# Reshaping a minibinder against a peptidyl-prolyl cis-trans isomerase

The starting design was a 64-residue minibinder with three helices and one short strand, modelled against a peptidyl-prolyl cis-trans isomerase.

Target sequence: MTQAKAGDTLHLHYTGKLDDGSVFDSSQGREPLSFTLGSGQIIPGLDKGVTGMEEGEKRTVRVEPEEAYGEHHPERMQAVDRANIPDDIPTEPGTQLQVQTQDGQTVNVTVAEANEKELVLDANHPLAGKALTFDVELVKIDA

Starting design: EEEEEEELEEMALRILEMLDQGKGARLFALNLEDEEEQEEYRRYLLNMEYYKNQMRRMARLLKQ

Predicted starting complex, target first:
């Protein structure tokens, strides 16, 4: 009867959903997500919500933005010229893309708007400003 | 915390400016069939420390 506590490494299956019912990520068909509880590795609201779970337990965890990636900041959005963007990249609104800097670092951005000449890109975290719902199953605790 | 928010905002603005100018940054589609890219994207989505460390590293490099 071991309960998940800070310091434990957890193996968790999850399905993450937005308020409109869409799934933004799921571990279905893959290995469970592995993380150390209480270490700051995962979204604070999820960390809190899975604390105390037993192996095999299923739970639905609601996470408000302030316990995840916080508010959406419109000032982190900017129109960029399509002339410098490859023609074969999907650019419909909502598309997740990566920026790679000249030193090889990668950062995710979201297409907020698109027209023939510009893309409005959003450098906020994809989950900023969004309340999240996780259906989780605790697969294993490595204490 | 307030200092981290300023760094993230500054980094975001510089990355978007670099893209707009076509210098120092390039935009790529995610290759979700590549297992390493899928795993990195999931970490970016769910691992708060991973996300913040990536942003801090980027902000430091942009200062150079």
């Amino acid at each position: 009867m071991t309960q998940a506590k800070a310091g434990d490494t957890l193996h968790l299956h999850y399905t993450g959903k937005l308020d409109d019912g869409s799934v933004f990520d799921s571990s279905q068909g893959r290995e469970p997500l592995s993380f150390t509880l209480g270490s700051g590795q995962i979204i604070p609201g999820l960390d809190k919500g899975v604390t105390g779970m037993e192996e095999g337990e299923k739970r639905t965890v609601r996470v408000e933005p302030e316990e995840a990636y916080g508010e959406h900041h419109p000032e982190r959005m900017q129109a960029v010229d399509r002339a410098n963007i490859p023609d074969d990249i999907p650019t419909e609104p909502g598309t997740q893309l990566q920026v790679q800097t000249q030193d090889g670092q990668t950062v995710n951005v979201t297409v907020a708007e698109a027209n023939e000449k510009e893309l409005v890109l959003d450098a906020n975290h994809p989950l900023a400003g969004k309340a999240l719902t996780f259906d989780v199953e605790l697969v294993k605790i490595d204490a | 915390e307030e200092e981290e928010e300023e760094e993230l905002e500054e980094m975001a603005l510089r990355i978007l400016e670099m893209l707009d100018q076509g210098k120092g940054a390039r935009l790529f589609a995610l290759n979700l069939e590549d297992e390493e890219e899928q795993e990195e994207y999931r970490r970016y989505l769910l691992n708060m420390e991973y996300y913040k460390n990536q942003m801090r590293r980027m902000a430091r490099l942009l200062k150079q």

The binder's first helix lay along the target from Glu75 to Asn84, and its strand paired with the backbone of target Gln98 and Gln100. The end of its second helix sat among target Tyr14, Tyr69, Pro126 and Phe134, while its third helix ran from target Gly40 across to Gln105 and Val107.

All the structures and binding outcomes described here were computed, not measured. Each mutant was made from the best design so far and compared with it.

## 1. Isoleucine at position 46

The mutant with isoleucine in place of Leu46 was predicted to bind about as well as the starting design. At the end of the second helix, both side chains rested against target Tyr14 and Phe134, suggesting that these rings accept either aliphatic shape. The backbone hydrogen bond to target Ile43 disappeared, as did a salt bridge between binder Arg42 and target Asp25, without evident cost. Leucine stayed.

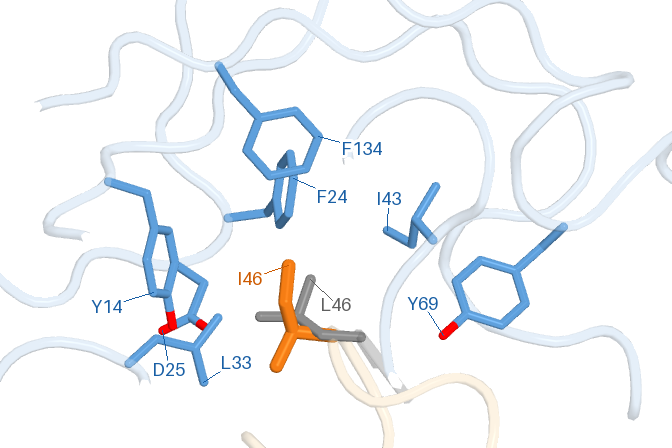
Isoleucine (orange) in place of Leu46 (gray), with target residues including Tyr14, Ile43 and Phe134 in blue. These views use one predicted model apiece and draw its polar contacts as dashes; a bond that most other predictions lack is treated as absent in the text.

## 2. Phenylalanine at position 16

With phenylalanine in place of Leu16, predicted affinity went up. From the first helix, leucine had touched target Met77, Gln78 and Leu121. The ring kept those partners and also reached target Val80, Asp122 and Ala123, so it probably covered a surface that leucine had only partly filled. Binder Met48 lost its backbone hydrogen bond to target Gln41, but the mutation was carried forward.

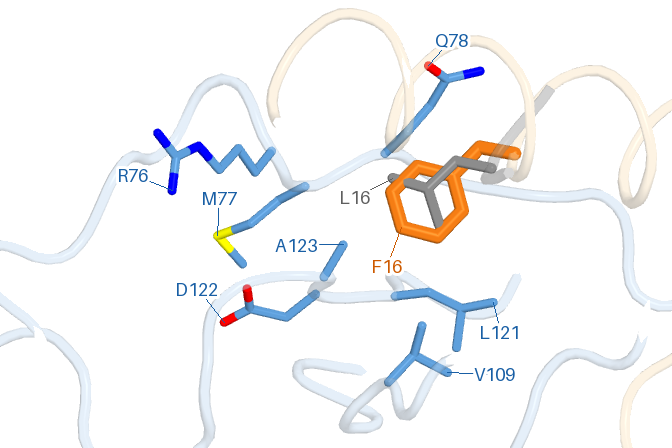
Phenylalanine in place of Leu16, with target Met77, Gln78, Leu121, Asp122 and Ala123.

## 3. Valine at position 19

With valine in place of Leu19, modelled binding was worse. This first-helix position kept its contact with target Val99 and added target Val80. However, binder Phe16 lost Val80, and binder Glu49 no longer rested against target Gly40. The shorter side chain may have changed how the helix settled, and valine generally suits helices less well than leucine does. Leucine was retained.

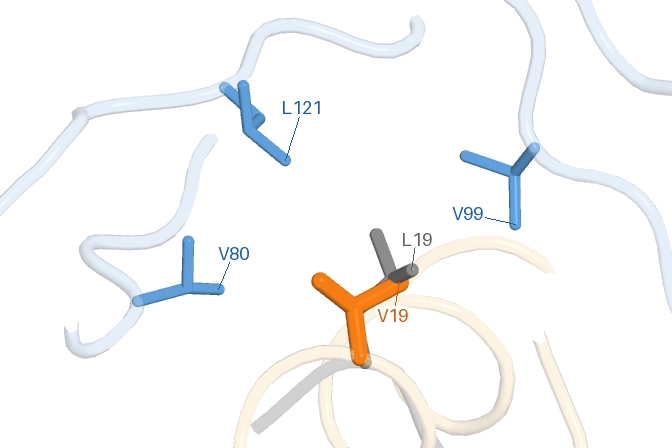
Valine in place of Leu19, with target Val80, Val99 and Leu121.

## 4. Serine at position 20

The complex with serine in place of Asp20 was predicted to be about as tight as that of the best design so far. In the first helix, aspartate had touched target Val80 and hydrogen-bonded to the backbone of target Asp81. Serine kept only the bond from its own backbone to target Asn84, which suggests that the aspartate side chain offered little net benefit. The mutation was not adopted.

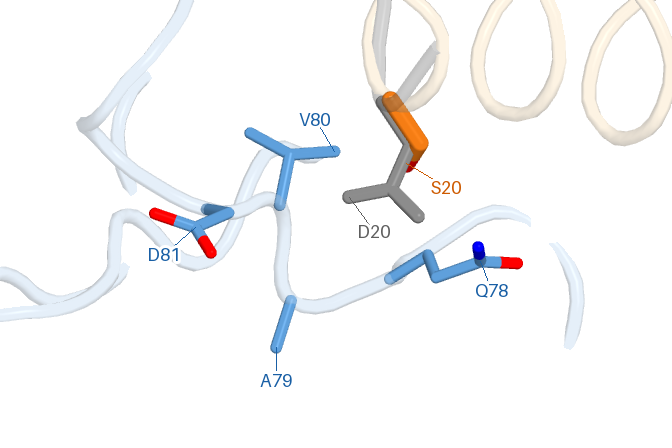
Serine in place of Asp20, with target Gln78, Ala79, Val80 and Asp81.

## 5. Tryptophan at position 45

Against the best design so far, the mutant with tryptophan in place of Leu45 was predicted to bind far worse. Leucine, in the second helix, had nestled against target Asp25, Pro126 and Leu127, with its backbone hydrogen-bonded to target Tyr69. The mutant could not be placed reliably on the target, leaving no new contacts to interpret. The bulky indole plausibly did not fit, and leucine stayed.

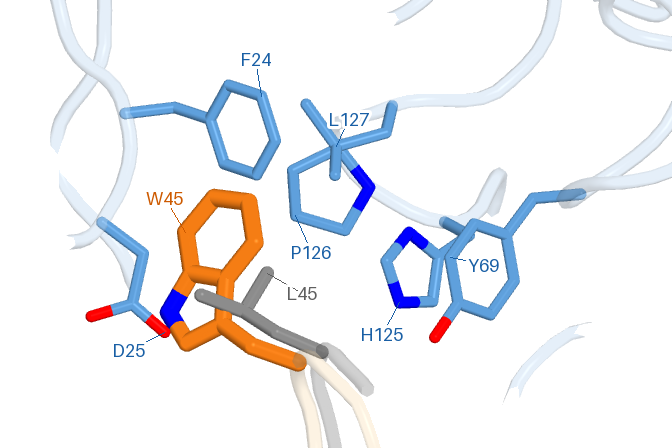
Tryptophan in place of Leu45, with target Asp25, Tyr69, Pro126 and Leu127.

## 6. Proline at position 48

Carrying proline in place of Met48, the design was expected to be a stronger binder. Methionine had touched target Pro44, Ala68 and Tyr69, whereas proline lay against target Ile42, Ile43 and Tyr69. Binder Leu46 also reached target Leu33, although binder Glu49 lost its hold on target Gly40.

Position 48 began the third helix, where proline's missing amide hydrogen costs little. Its ring may have steadied the start of that helix while fitting the hydrophobic surface. The mutation was kept alongside Phe16.

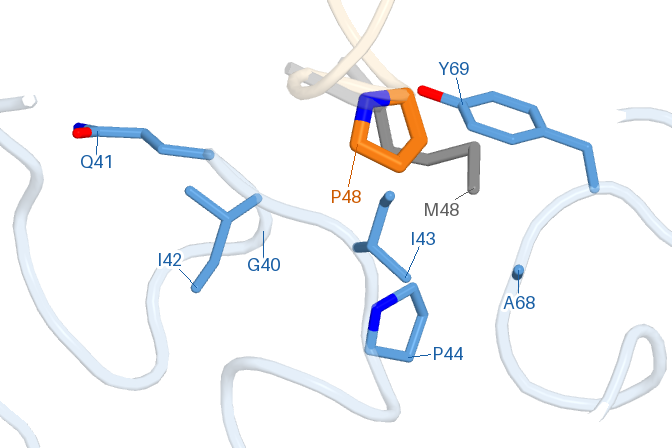
Proline in place of Met48, with target Ile42, Ile43, Pro44, Ala68 and Tyr69.

## 7. Proline at position 9

The mutant with proline in place of Glu9 was predicted to bind less avidly than the best design so far. Glutamate had sat against target Glu75, putting two negative charges close together. Proline kept the contact without the repulsion, while binder Leu46 lost target Leu33. Within the first helix, proline may have disturbed the backbone enough to outweigh the relief from like charges. It was discarded.

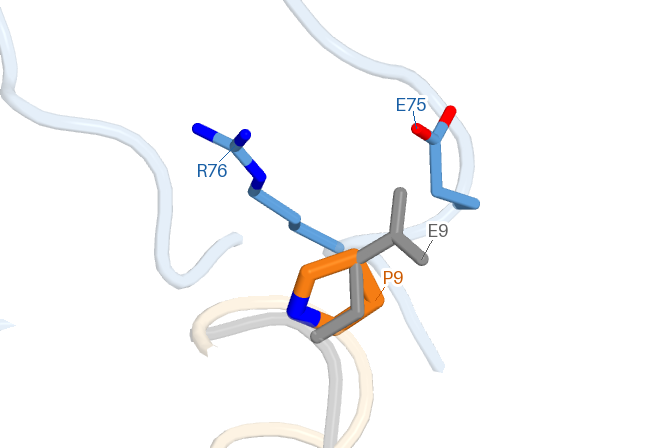
Proline in place of Glu9, with target Glu75 and Arg76.

## 8. Isoleucine at position 28

With isoleucine in place of Phe28, computed affinity held steady. This strand residue kept its backbone hydrogen bond to target Gln98 and its contact with target Gln100, and now leaned on Gln98 too. Binder Arg26 gained a hydrogen bond to target Gln100, but binder Leu27 and Ala29 both lost target Ile89. Backbone pairing probably mattered more here than the aromatic ring. Phenylalanine remained.

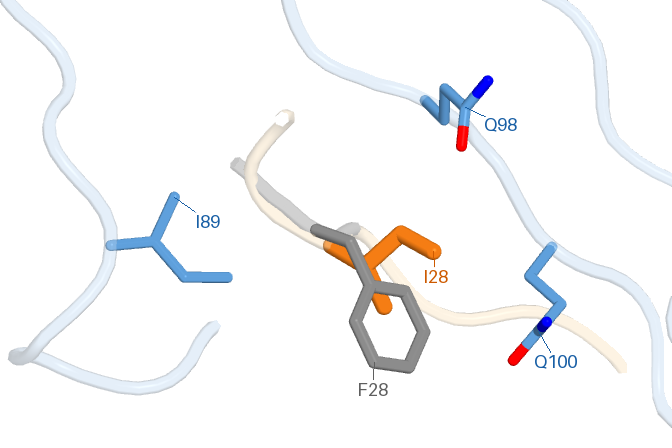
Isoleucine in place of Phe28, with target Ile89, Gln98 and Gln100.

## 9. Histidine at position 42

With histidine in place of Arg42, predicted binding was essentially unaffected. In the best design so far, this second-helix arginine touched target Tyr14, Leu33 and the like-charged Arg30, and hydrogen-bonded to the backbone of target Glu31. Histidine instead formed hydrogen bonds with target Asp25 and Arg30. One set of polar contacts apparently compensated for the other, and arginine was retained.

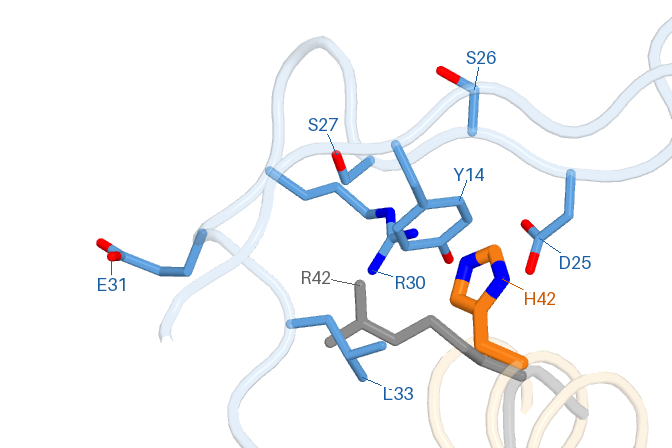
Histidine in place of Arg42, with target Tyr14, Asp25, Arg30, Glu31 and Leu33.

## 10. Isoleucine at position 19

The complex with isoleucine in place of Leu19 was modelled as about equally tight. Leucine had touched only target Val99, and isoleucine added target Val80 and Leu121. Elsewhere, a backbone hydrogen bond formed between binder Leu30 and target Gln96, while one between binder Gly24 and target Gln102 was lost. Isoleucine branches near the backbone as valine does, so valine's poorer result probably owed more to size than to branching. Leucine stayed.

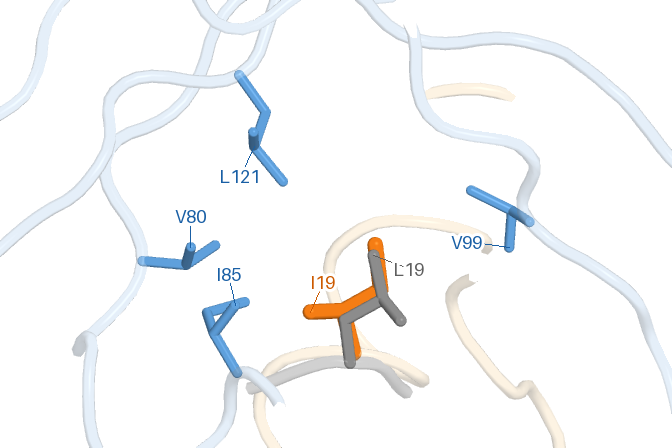
Isoleucine in place of Leu19, with target Val80, Ile85, Val99 and Leu121.

## 11. Tyrosine at position 57

Compared with the best design so far, the mutant with tyrosine in place of Arg57 was predicted to bind worse. Arginine, in the third helix, had only grazed target Gln105, and tyrosine made fuller contact with it. Binder Phe16 gained target Val109, but binder Met58 lost target Val107 and binder Leu46 lost target Leu33. Those hydrophobic losses may have outweighed the gains, though the contacts gave no clear explanation. The mutation was dropped.

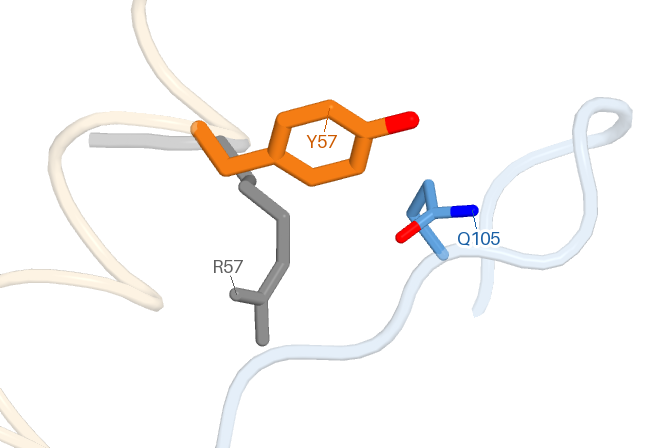
Tyrosine in place of Arg57, with target Gln105.

## 12. Threonine at position 9

Carrying threonine in place of Glu9, the design was predicted to be a stronger binder. Threonine still touched target Glu75, without glutamate's like charge, and also lay against target Arg76 and hydrogen-bonded to it. That arginine gained a hydrogen bond with the backbone of binder Glu5 and a contact with binder Phe16.

Proline had removed the charge too, so threonine's advantage probably came from also preserving the helix backbone and supplying a hydroxyl. It joined Phe16 and Pro48 in the best design so far.

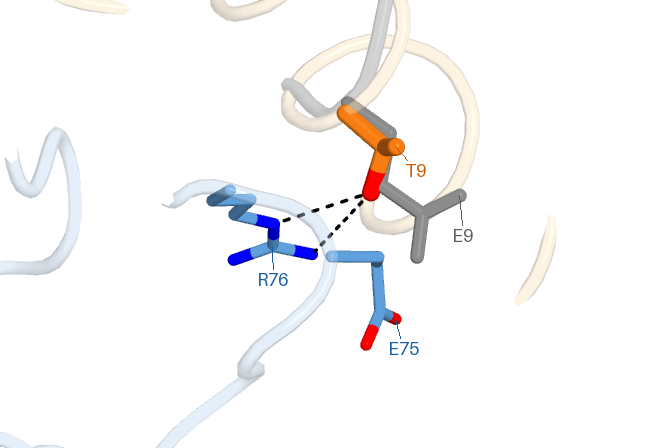
Threonine in place of Glu9, with target Glu75 and Arg76.

## 13. Isoleucine at position 28, alongside Thr9

With Thr9 present, the mutant with isoleucine in place of Phe28 was expected to bind about as well as the best design so far. Isoleucine again preserved the strand's backbone bond and touched target Gln98 as well as Gln100. Binder Leu27 gained target Leu121, while binder Ala29 lost target Pro90. The repeat suggested that either side chain served, and phenylalanine was kept.

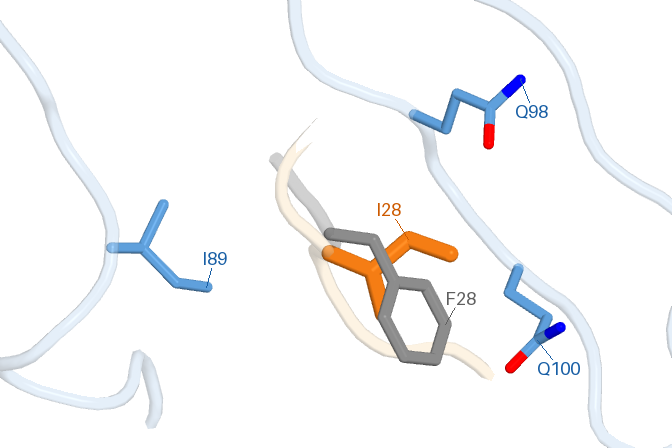
Isoleucine in place of Phe28, with target Ile89, Gln98 and Gln100.

## 14. Asparagine at position 25

With asparagine in place of Ala25, predicted affinity went down. At the start of the strand, alanine had lightly brushed target Val99, Gln100 and Thr101, whereas asparagine only skimmed target Pro86. Some contacts formed elsewhere, but binder Thr9, Phe16 and Leu19 lost target Glu75, Val80 and Val99, respectively. The larger, polar side chain may have nudged the first helix out of position. Alanine stayed.

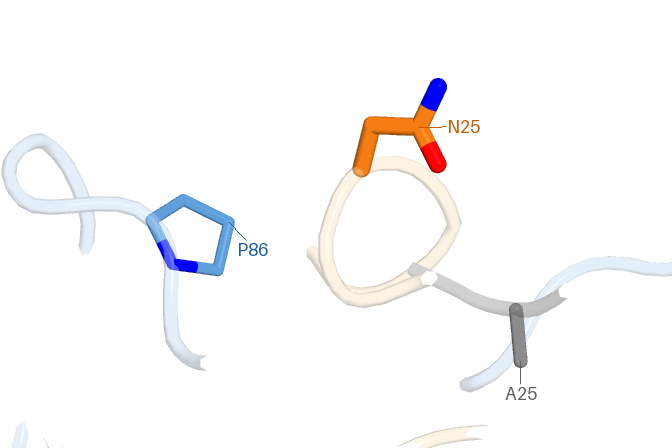
Asparagine in place of Ala25, with target Pro86 and the old binder laid onto the new pose.

## 15. Histidine at position 42, alongside Thr9

With histidine in place of Arg42, now alongside Thr9, modelled binding was again about the same. This time arginine had formed a salt bridge with target Asp25 while lying close to target Arg30, and histidine hydrogen-bonded to both. Giving up an attraction and a repulsion together plausibly left little net change on this patch of mixed charge. The mutation was not adopted.

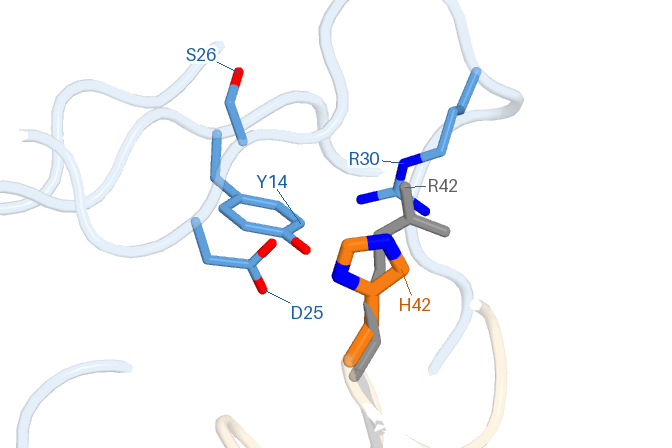
Histidine in place of Arg42, with target Tyr14, Asp25, Ser26 and Arg30.

## 16. Lysine at position 27

Carrying lysine in place of Leu27, the design was predicted to be a far weaker binder. Leucine had reached from the strand into a hydrophobic cluster of target Ile85, Ile89, Leu97 and Val99. Lysine lost all of these and made only glancing contact with target Gln98, while binder Phe16 and Asp20 both lost target Val80. Burying a charge in that cluster was probably too costly. Leucine was retained.

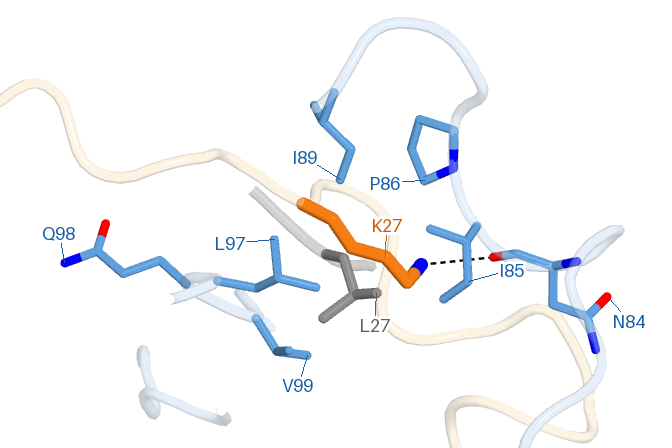
Lysine in place of Leu27, with target Ile85, Ile89, Leu97, Gln98 and Val99.

## The final design and what the target wants

The best design overall was mutant 12, with threonine in place of Glu9, phenylalanine in place of Leu16 and proline in place of Met48. It was predicted to bind far better than the starting design, and its interface was modelled with confidence.

Final design: EEEEEEELTEMALRIFEMLDQGKGARLFALNLEDEEEQEEYRRYLLNPEYYKNQMRRMARLLKQ

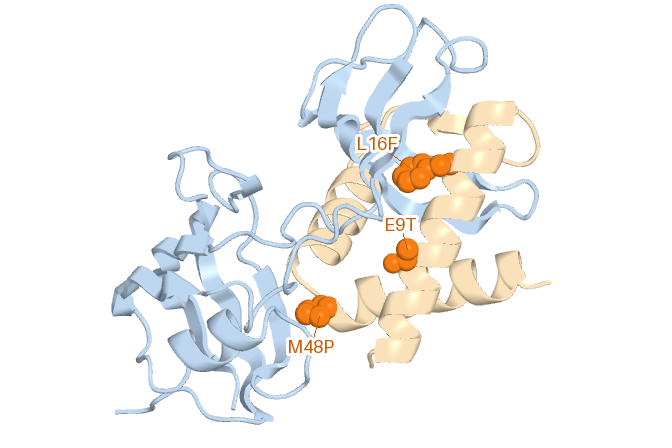
The whole final complex, with the target pale blue, the binder pale orange and the changed side chains Thr9, Phe16 and Pro48 as orange spheres.

Along the binder's first helix, the predictions favored a small, neutral hydrogen-bonding residue at position 9, facing target Glu75 and Arg76. They also favored an aromatic ring at 16 and a leucine-sized aliphatic side chain at 19. The strand did best with a small residue at 25 and a hydrophobic one at 27, its backbone paired with target Gln98 and Gln100.

Where the second helix gave way to the third, the predictions favored leucine at 45, leucine or isoleucine at 46 and proline at 48. Binder Tyr44, Tyr51, Met58 and Leu61 also lined the interface, but were never varied. Positions 20, 28 and 42 tolerated serine, isoleucine and histidine, respectively, without predicted gain.

The changes most disfavored were a charged lysine at 27 and a bulky tryptophan at 45. The predictions also argued against proline at 9, valine at 19, asparagine at 25 and tyrosine at 57.